User: Which surface of small ribosomal subunit protein uS9, from bacteria, does this 64-residue minibinder cover?

Target: MEGYAATGRRKTATAQVRMKAGKGNMMVNKRTIDDYFPRKTYIKIIKEPLEKVDFLDRFDVEAKVKGGGLTGQAEAIRLGLSRILLKINPELKGILKKAGFLTRDPRMKERKKPGLTGARARHQIPKR

Starting binder: GHMSPDARRLVAEFRRKVEALRKKGRPTRRQIADAFGEVLEKDKSKEIIEALSRARFEERKKLQ

In silico complex, binder last:
């Protein structure tokens, strides 16, 4: 499939996403998006970046997903699509970032970084 | 400026379509998106997609 490709990840889900100019056909794991996802909320998540930039119905999307649950897979596809949109027009970064479509895992941003803070806080100062 | 002559021509066509919309009133996002789609049908190469997408986003920003 000639066009654009990117990967997206969310929790344990991984999506390999491709997009080309077309009629708005969307396929996930060789099934239509409506067949693959049992609820419209997942489909809405996937369409959000294309709607945000007015690309809906102009491009065909194909995704291969694995791992995680359906929400994670839908969000992984959304990230992959958002990365494709940045390849098309880097000026979209602001609108996509503000909408939250470029965040891999929000939990990771609030987690303490692995490192020495805990161990180093073992109060070396009191021994002085 | 590294647009090919074909890309420059199609971007100019797209901008003329949007300007015609402006003469009739304030264009909507949908009207600009439709103009984008009409021009894109003529050439769906990556160069054209990228050039038209930048031009469309610039025109969309003018609606704010």
């Amino acid at each position: 499939m000639e066009g654009y490709a990117a990967t997206g990840r969310r929790k344990t889900a991984t999506a390999q996403v491709r997009m080309k100019a077309g009629k708005g056909n969307m396929m996930v794991n060789k099934r239509t998006i409506d067949d693959y996802f049992p609820r419209k909320t997942y489909i809405k998540i996937i369409k959000e970046p294309l709607e945000k930039v007015d690309f809906l119905d102009r491009f065909d999307v194909e995704a291969k997903v694995k791992g995680g649950g359906l929400t994670g897979q839908a969000e992984a596809i959304r990230l992959g699509l958002s990365r494709i949109l940045l390849k098309i027009n880097p000026e979209l970064k602001g609108i996509l970032k503000k909408a939250g479509f470029l965040t891999r895992d929000p939990r990771m941003k609030e987690r303490k970084k692995p490192g020495l803070t805990g161990a180093r806080a073992r109060h070396q100062i009191p021994k002085r | 400026g590294h647009m090919s002559p074909d890309a420059r021509r199609l971007v100019a066509e797209f901008r003329r379509k949007v300007e015609a919309l402006r003469k009739k009133g304030r264009p909507t996002r949908r009207q600009i998106a439709d103009a984008f789609g009409e021009v894109l049908e003529k050439d769906k190469s990556k160069e054209i997609i990228e050039a038209l997408s930048r031009a469309r986003f610039e025109e969309r920003k003018k609606l704010q």

Model: It covers a hydrophobic patch formed by target Tyr4, Phe55, Phe59, Ile88 and Leu92, along with the charged Asp54, Arg58 and Glu91, mainly using its second and third helices. All structures and binding changes here are computed, not measured. Each design modifies the best so far, called the baseline.

User: Binder Lys46, in helix 3, rests against target Gly3 and Tyr4 and hydrogen-bonds to the Gly3 backbone. Is K46P expected to increase affinity?

Model: No, a decrease is expected. Proline loses the hydrogen bond and only grazes target Tyr4, which probably loosens this end of the helix.

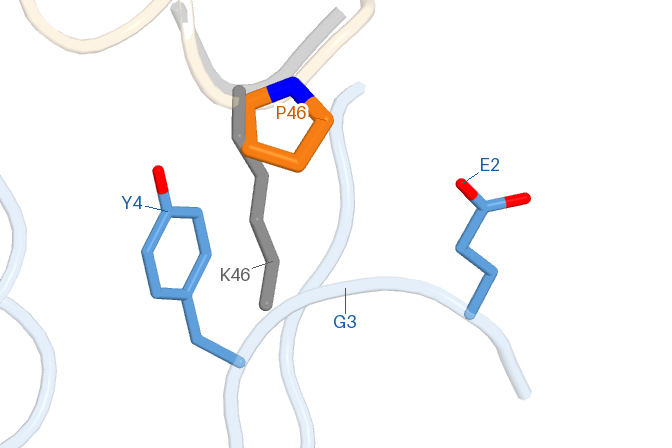
K46P beside target Gly3 and Tyr4, with the old side chain gray, the new one orange and target residues blue. The close-ups each come from a single predicted structure, whose polar contacts are dashed; a bond that most other predictions lack is treated as absent in the text.

User: Binder Phe57, in helix 3, lies against target Glu91 and Leu92. Is F57V beneficial, detrimental or neutral?

Model: Strongly detrimental, by prediction. Valine hardly reaches target Asn89, Glu91 and Leu92, so it seems too short to replace the ring.

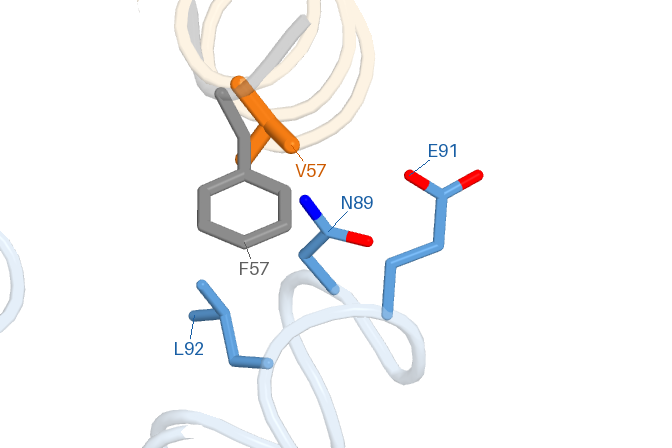
F57V near target Asn89, Glu91 and Leu92.

User: Binder Ser53, in helix 3, just brushes target Phe55, Ile88 and Asn89. Could you say whether S53G is favourable?

Model: It is predicted to be very unfavourable. Glycine keeps only a faint contact with target Asn89. Such small losses hardly explain the drop; glycine may destabilize the helix.

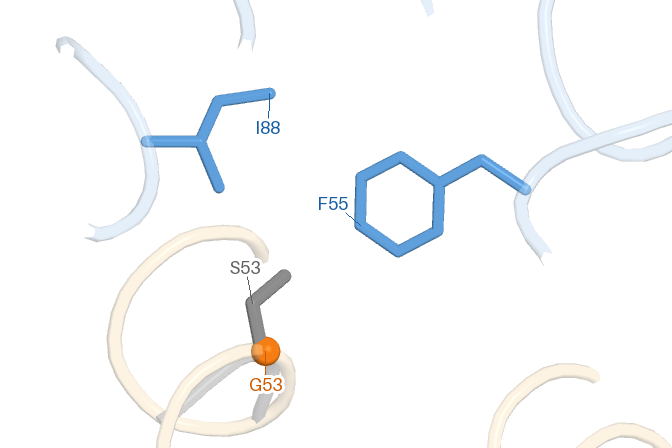
S53G near target Phe55 and Ile88.

User: Binder Arg29, in helix 2, forms a salt bridge with target Asp54. Is R29H worth synthesizing for tighter binding?

Model: No, it is predicted to bind worse. Histidine scarcely meets target Asp54, and binder Arg60 loses its bridge to that residue too. A shorter, mostly neutral side chain probably serves the carboxylate poorly.

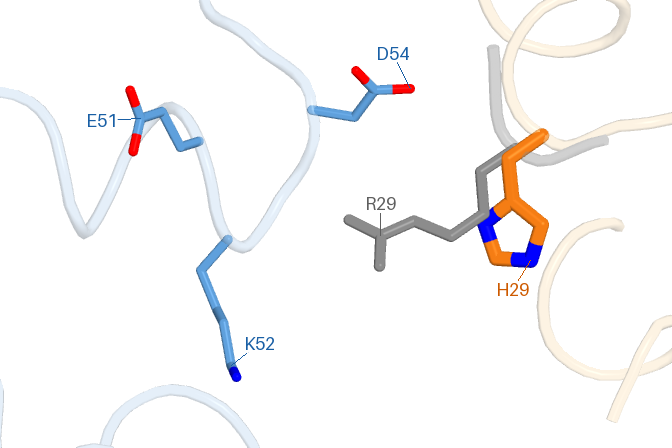
R29H near target Glu51, Lys52 and Asp54.

User: In helix 3, binder Ile49 contacts target Tyr4, Phe59 and Ile88, and binder Ser53 skims the patch. Binder Arg56 lies on target Asp54 and Phe55, hydrogen-bonding to the Val53 and Asp54 backbone. Should I expect I49L/S53I/R56M to leave binding intact or change it?

Model: Expect a large change for the worse. Binder Ile53 gains packing against target Phe55, Ile88 and Asn89, but the leucine keeps only target Phe59 and the methionine only Phe55. Binder Phe57 also leaves target Glu91. The losses may outweigh the gain, though no single mutation can be blamed.

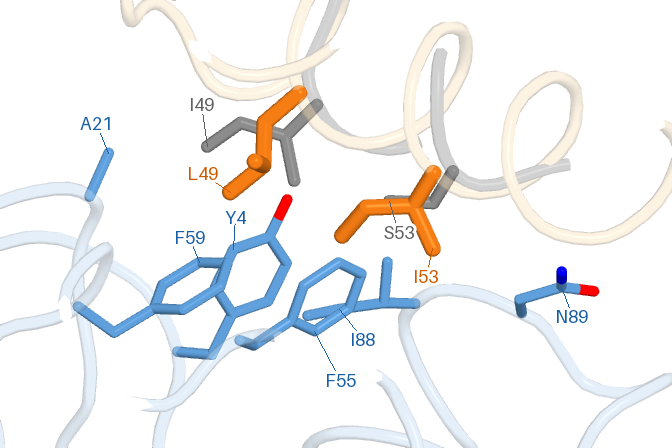
I49L and S53I among target Tyr4, Phe55, Phe59 and Ile88.

User: In helix 2, binder Ala33 grazes target Asp54 and Arg58, and binder Asp34 pairs with that arginine. Binder Arg60, in helix 3, bonds to target Asp54 and the Lys52 backbone. Is A33Y/D34Y/R60K expected to increase affinity?

Model: No, a decrease is expected. Binder Tyr33 covers target Asp54, Phe55 and Arg58 and hydrogen-bonds to the Phe55 and Leu56 backbone, while the lysine still bridges to target Asp54. However, the links to target Arg58 from position 34 and to target Lys52 largely vanish, which may cost more.

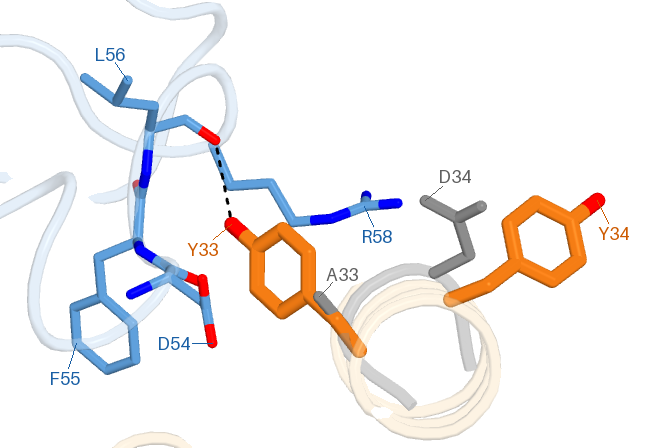
A33Y and D34Y near target Asp54, Phe55, Leu56 and Arg58.

User: Binder Glu50, in helix 3, hydrogen-bonds to target Tyr4 and sits against Tyr4 and Ile88. Which label fits E50Q: beneficial, detrimental or neutral?

Model: Detrimental, by a large predicted margin. Glutamine keeps target Ile88 but trades Tyr4 for a hydrogen bond to the Lys87 backbone, while binder Arg54 settles on target Asn89. The carboxylate is probably the better partner for the tyrosine hydroxyl.

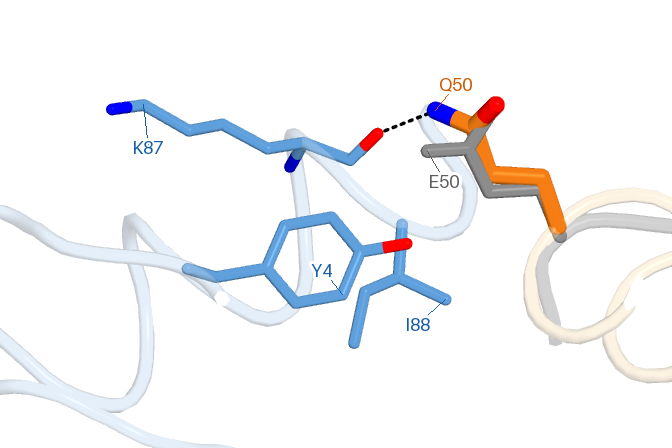
E50Q near target Tyr4, Lys87 and Ile88.

User: Binder Glu50 holds target Tyr4, binder Arg54 in the same helix brushes target Asn89, and binder Arg60 pairs with target Asp54. Is E50D/R54Q/R60K favourable?

Model: No, the prediction is very unfavourable. The binder cannot be placed reliably, so contacts offer no explanation. Aspartate might be too short to reach target Tyr4, but that is conjecture.

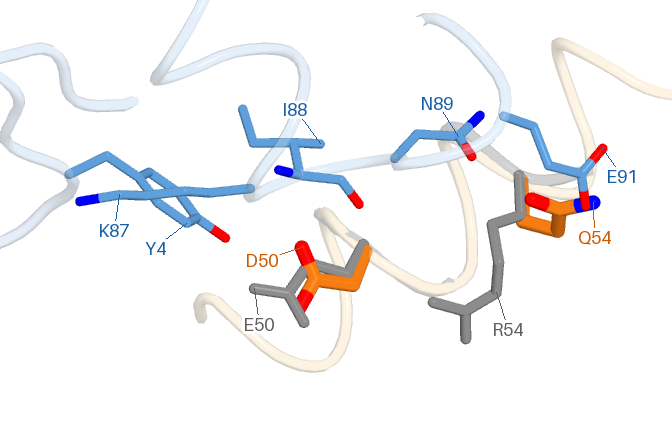
E50D and R54Q laid onto the baseline's pose, near target Tyr4, Ile88 and Asn89.

User: Binder Arg29 bridges to target Asp54, while binder Ala33 and Arg54 make only glancing contacts. Is R29E/A33F/R54N worth making for tighter binding?

Model: No, it is predicted to bind far worse, and its placement is uncertain. Repulsion between the new glutamate and target Asp54 is plausible, but cannot be separated from the other mutations.

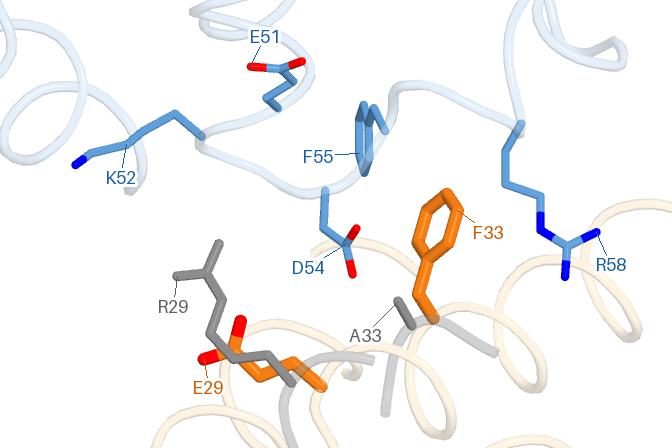
R29E and A33F near target Lys52, Asp54, Phe55 and Arg58.

User: Binder Ala33 only just reaches target Asp54 and Arg58. Should A33N leave binding intact or change it?

Model: The predicted change is for the better, and this becomes the baseline. Asparagine rests against target Asp54, and a backbone hydrogen bond forms with target Arg58. Binder Lys46 gains a backbone hydrogen bond to target Tyr4, and binder Arg60 closes on target Asp54. These gains apparently outweigh losing binder Asp34's salt bridge and Arg60's hydrogen bond, and bringing binder Arg56 near the like-charged target Arg58.

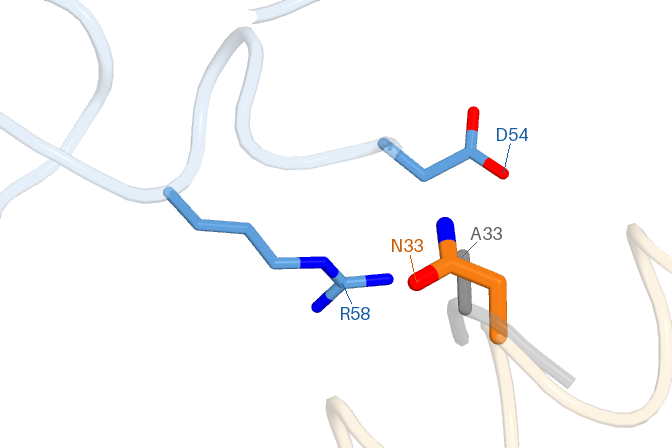
A33N beside target Asp54 and Arg58.

User: Binder Asn33 and Arg56 now both touch target Asp54 and lie near target Arg58. Binder Glu58, in helix 3, faces the like-charged target Glu91. Is N33S/R56I/E58R expected to increase affinity?

Model: Yes, an increase is expected, and all three join the baseline. Serine adds a hydrogen bond to target Arg58, isoleucine leans on target Asp54, and the binder's new Arg58 forms a salt bridge with target Glu91. Binder Asp34 regains its bridge, and binder Arg29 bonds to the backbone of target Glu51 and Lys52. Relieving two repulsions probably helps, though no mutation is tested alone.

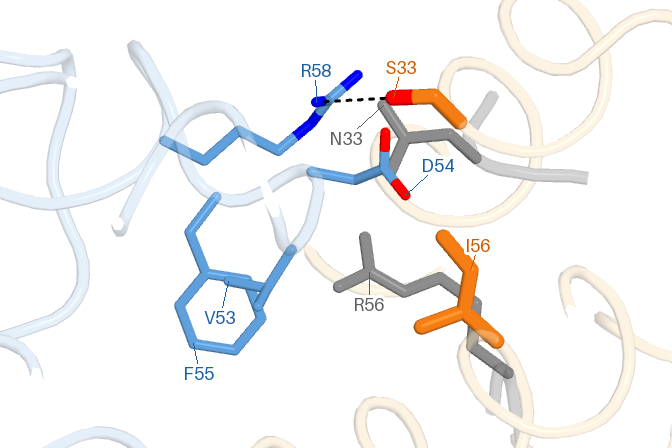
N33S and R56I near target Val53, Asp54, Phe55 and Arg58.

User: Binder Ile56 leans on target Asp54. Is I56Q beneficial, detrimental or neutral?

Model: Beneficial in the prediction, so it is carried forward. Glutamine only skims target Val53, Asp54 and Phe55, which does not explain the gain. It may let its neighbours settle: binder Arg29 now presses against target Asp54, and binder Arg60 recovers its bond to the target Lys52 backbone.

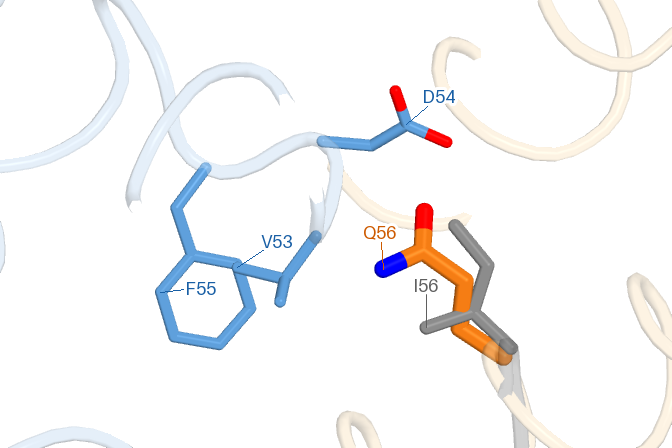
I56Q near target Val53, Asp54 and Phe55.

User: Binder Lys46 now has its original contacts with target Gly3 and Tyr4, plus the backbone bond to Tyr4. Is K46P favourable on this baseline?

Model: It is predicted to be about neutral, so the baseline stays. Proline loses target Gly3, and binder Ile49 slips off target Tyr4, but the backbone bond survives. That bond, absent from the starting design, may explain why proline is now tolerated.

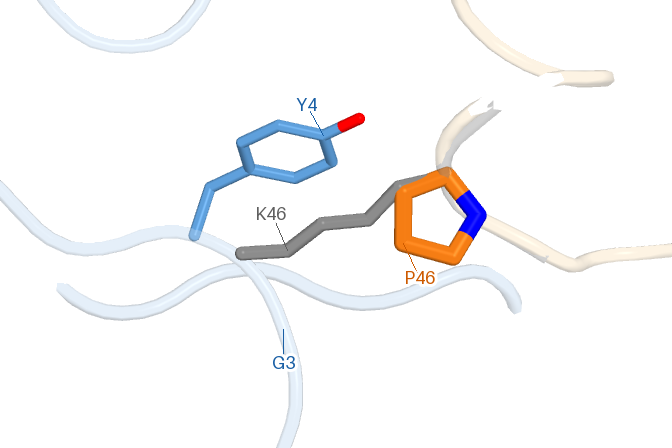
K46P beside target Gly3 and Tyr4.

User: Binder Arg29 lies against target Asp54, pairs with its charge and bonds to the Glu51 and Lys52 backbone. Is R29K worth synthesizing for tighter binding?

Model: No, weaker binding is predicted. Lysine loses those bonds and hardly reaches target Asp54. Charge alone seems insufficient; arginine's reach and multiple hydrogen-bond donors probably matter.

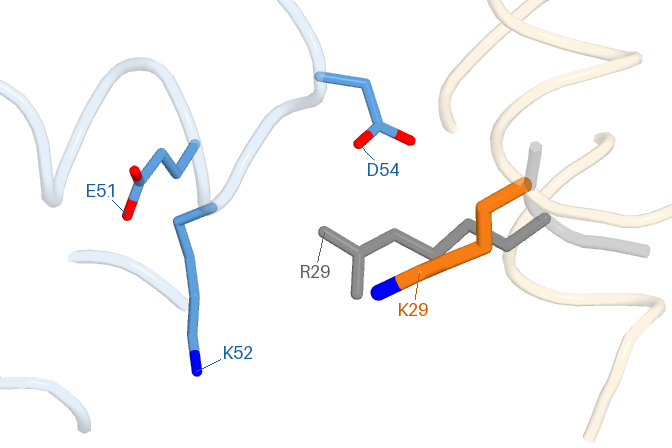
R29K near target Glu51, Lys52 and Asp54.

User: Binder Phe57 now covers target Glu91, Leu92 and Ile95. Should I expect F57Y to leave binding intact or change it?

Model: Expect it to stay about intact; the baseline keeps phenylalanine. Tyrosine covers the same residues, suggesting that the ring does the work and the hydroxyl adds little.

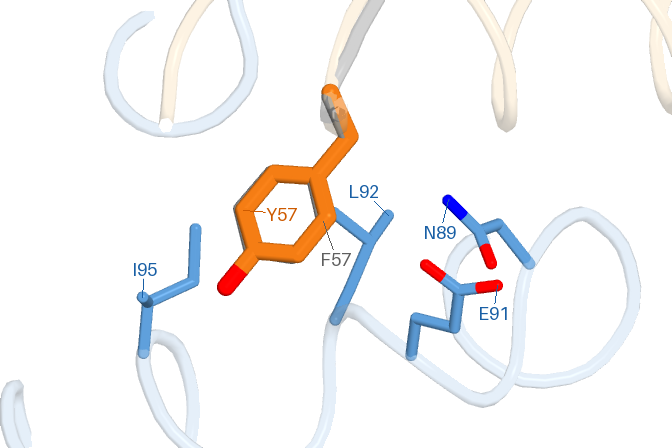
F57Y near target Glu91, Leu92 and Ile95.

User: Binder Phe36, in helix 2, rests on target Phe55 and Arg58. Binder Glu50 holds target Tyr4 and Ile88, and binder Phe57 covers target Glu91, Leu92 and Ile95. Is F36I/E50H/F57Y expected to increase affinity?

Model: No, a decrease is expected. Isoleucine contacts target Asp54 and Phe55, histidine preserves the glutamate's contacts, and tyrosine misses target Ile95. Binder Arg29, Ser33 and Arg54 lose packing. Binder Arg30 gains a bridge to target Asp57, but it and binder Arg29 approach positive target residues. Since F57Y alone looks neutral, the other mutations or the combination are the likelier cause.

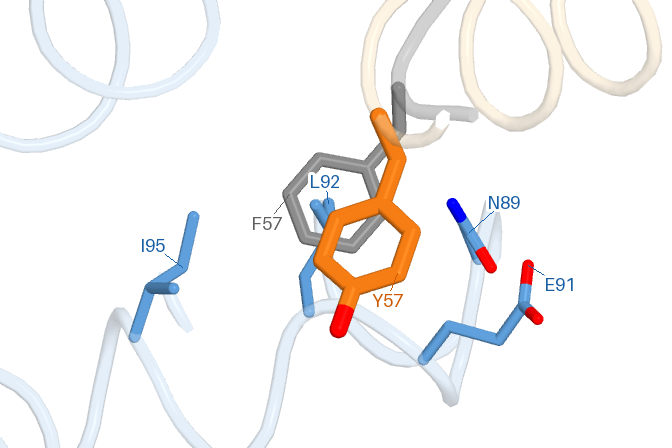
F57Y, one of this design's mutations, near target Glu91, Leu92 and Ile95.

User: Binder Lys46 still touches and hydrogen-bonds to target Gly3 and Tyr4. Choose a label for K46M: beneficial, detrimental or neutral.

Model: Neutral, as computed, so lysine stays. Methionine loses the bond to target Gly3 but keeps the packing and the backbone bond to Tyr4, suggesting that the charge is dispensable.

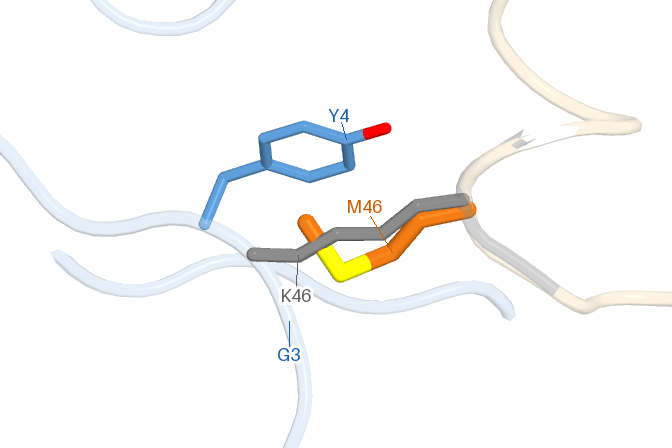
K46M beside target Gly3 and Tyr4.

User: Which design is best overall?

Model: The one carrying A33S/R56Q/E58R, which is predicted to bind far better than the start, with a confidently modelled interface.

Final binder: GHMSPDARRLVAEFRRKVEALRKKGRPTRRQISDAFGEVLEKDKSKEIIEALSRAQFRERKKLQ

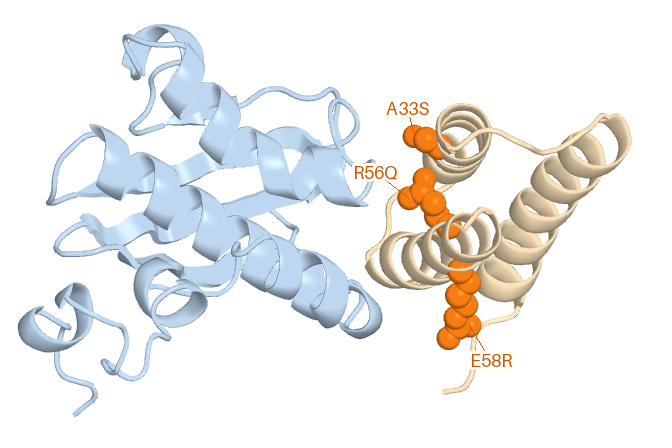
The whole final complex, with the target pale blue, the binder pale orange and the side chains changed by A33S/R56Q/E58R as orange spheres.

User: What does this target want from a binder?

Model: The predictions favour hydrophobic packing bordered by matched charges. Binder Phe36 and Ile49 cover the patch around target Phe55 and Phe59, though neither is varied alone. Binder position 57 needs an aromatic ring against target Leu92, Glu50 suits target Tyr4, and Arg29 suits target Asp54 and the nearby backbone.

Around these, the favoured binder has a small polar residue at 33 and glutamine at 56. Its Asp34, Arg58 and Arg60 pair with target Arg58, Glu91 and Asp54 respectively, although those positions change only in combinations. Binder position 46 looks tolerant once its backbone bonds to target Tyr4.

In the binder, the predictions argue against glycine at 53, valine at 57, glutamine at 50, and histidine or lysine at 29. They also discourage adding bulk at the expense of existing salt bridges and hydrogen bonds.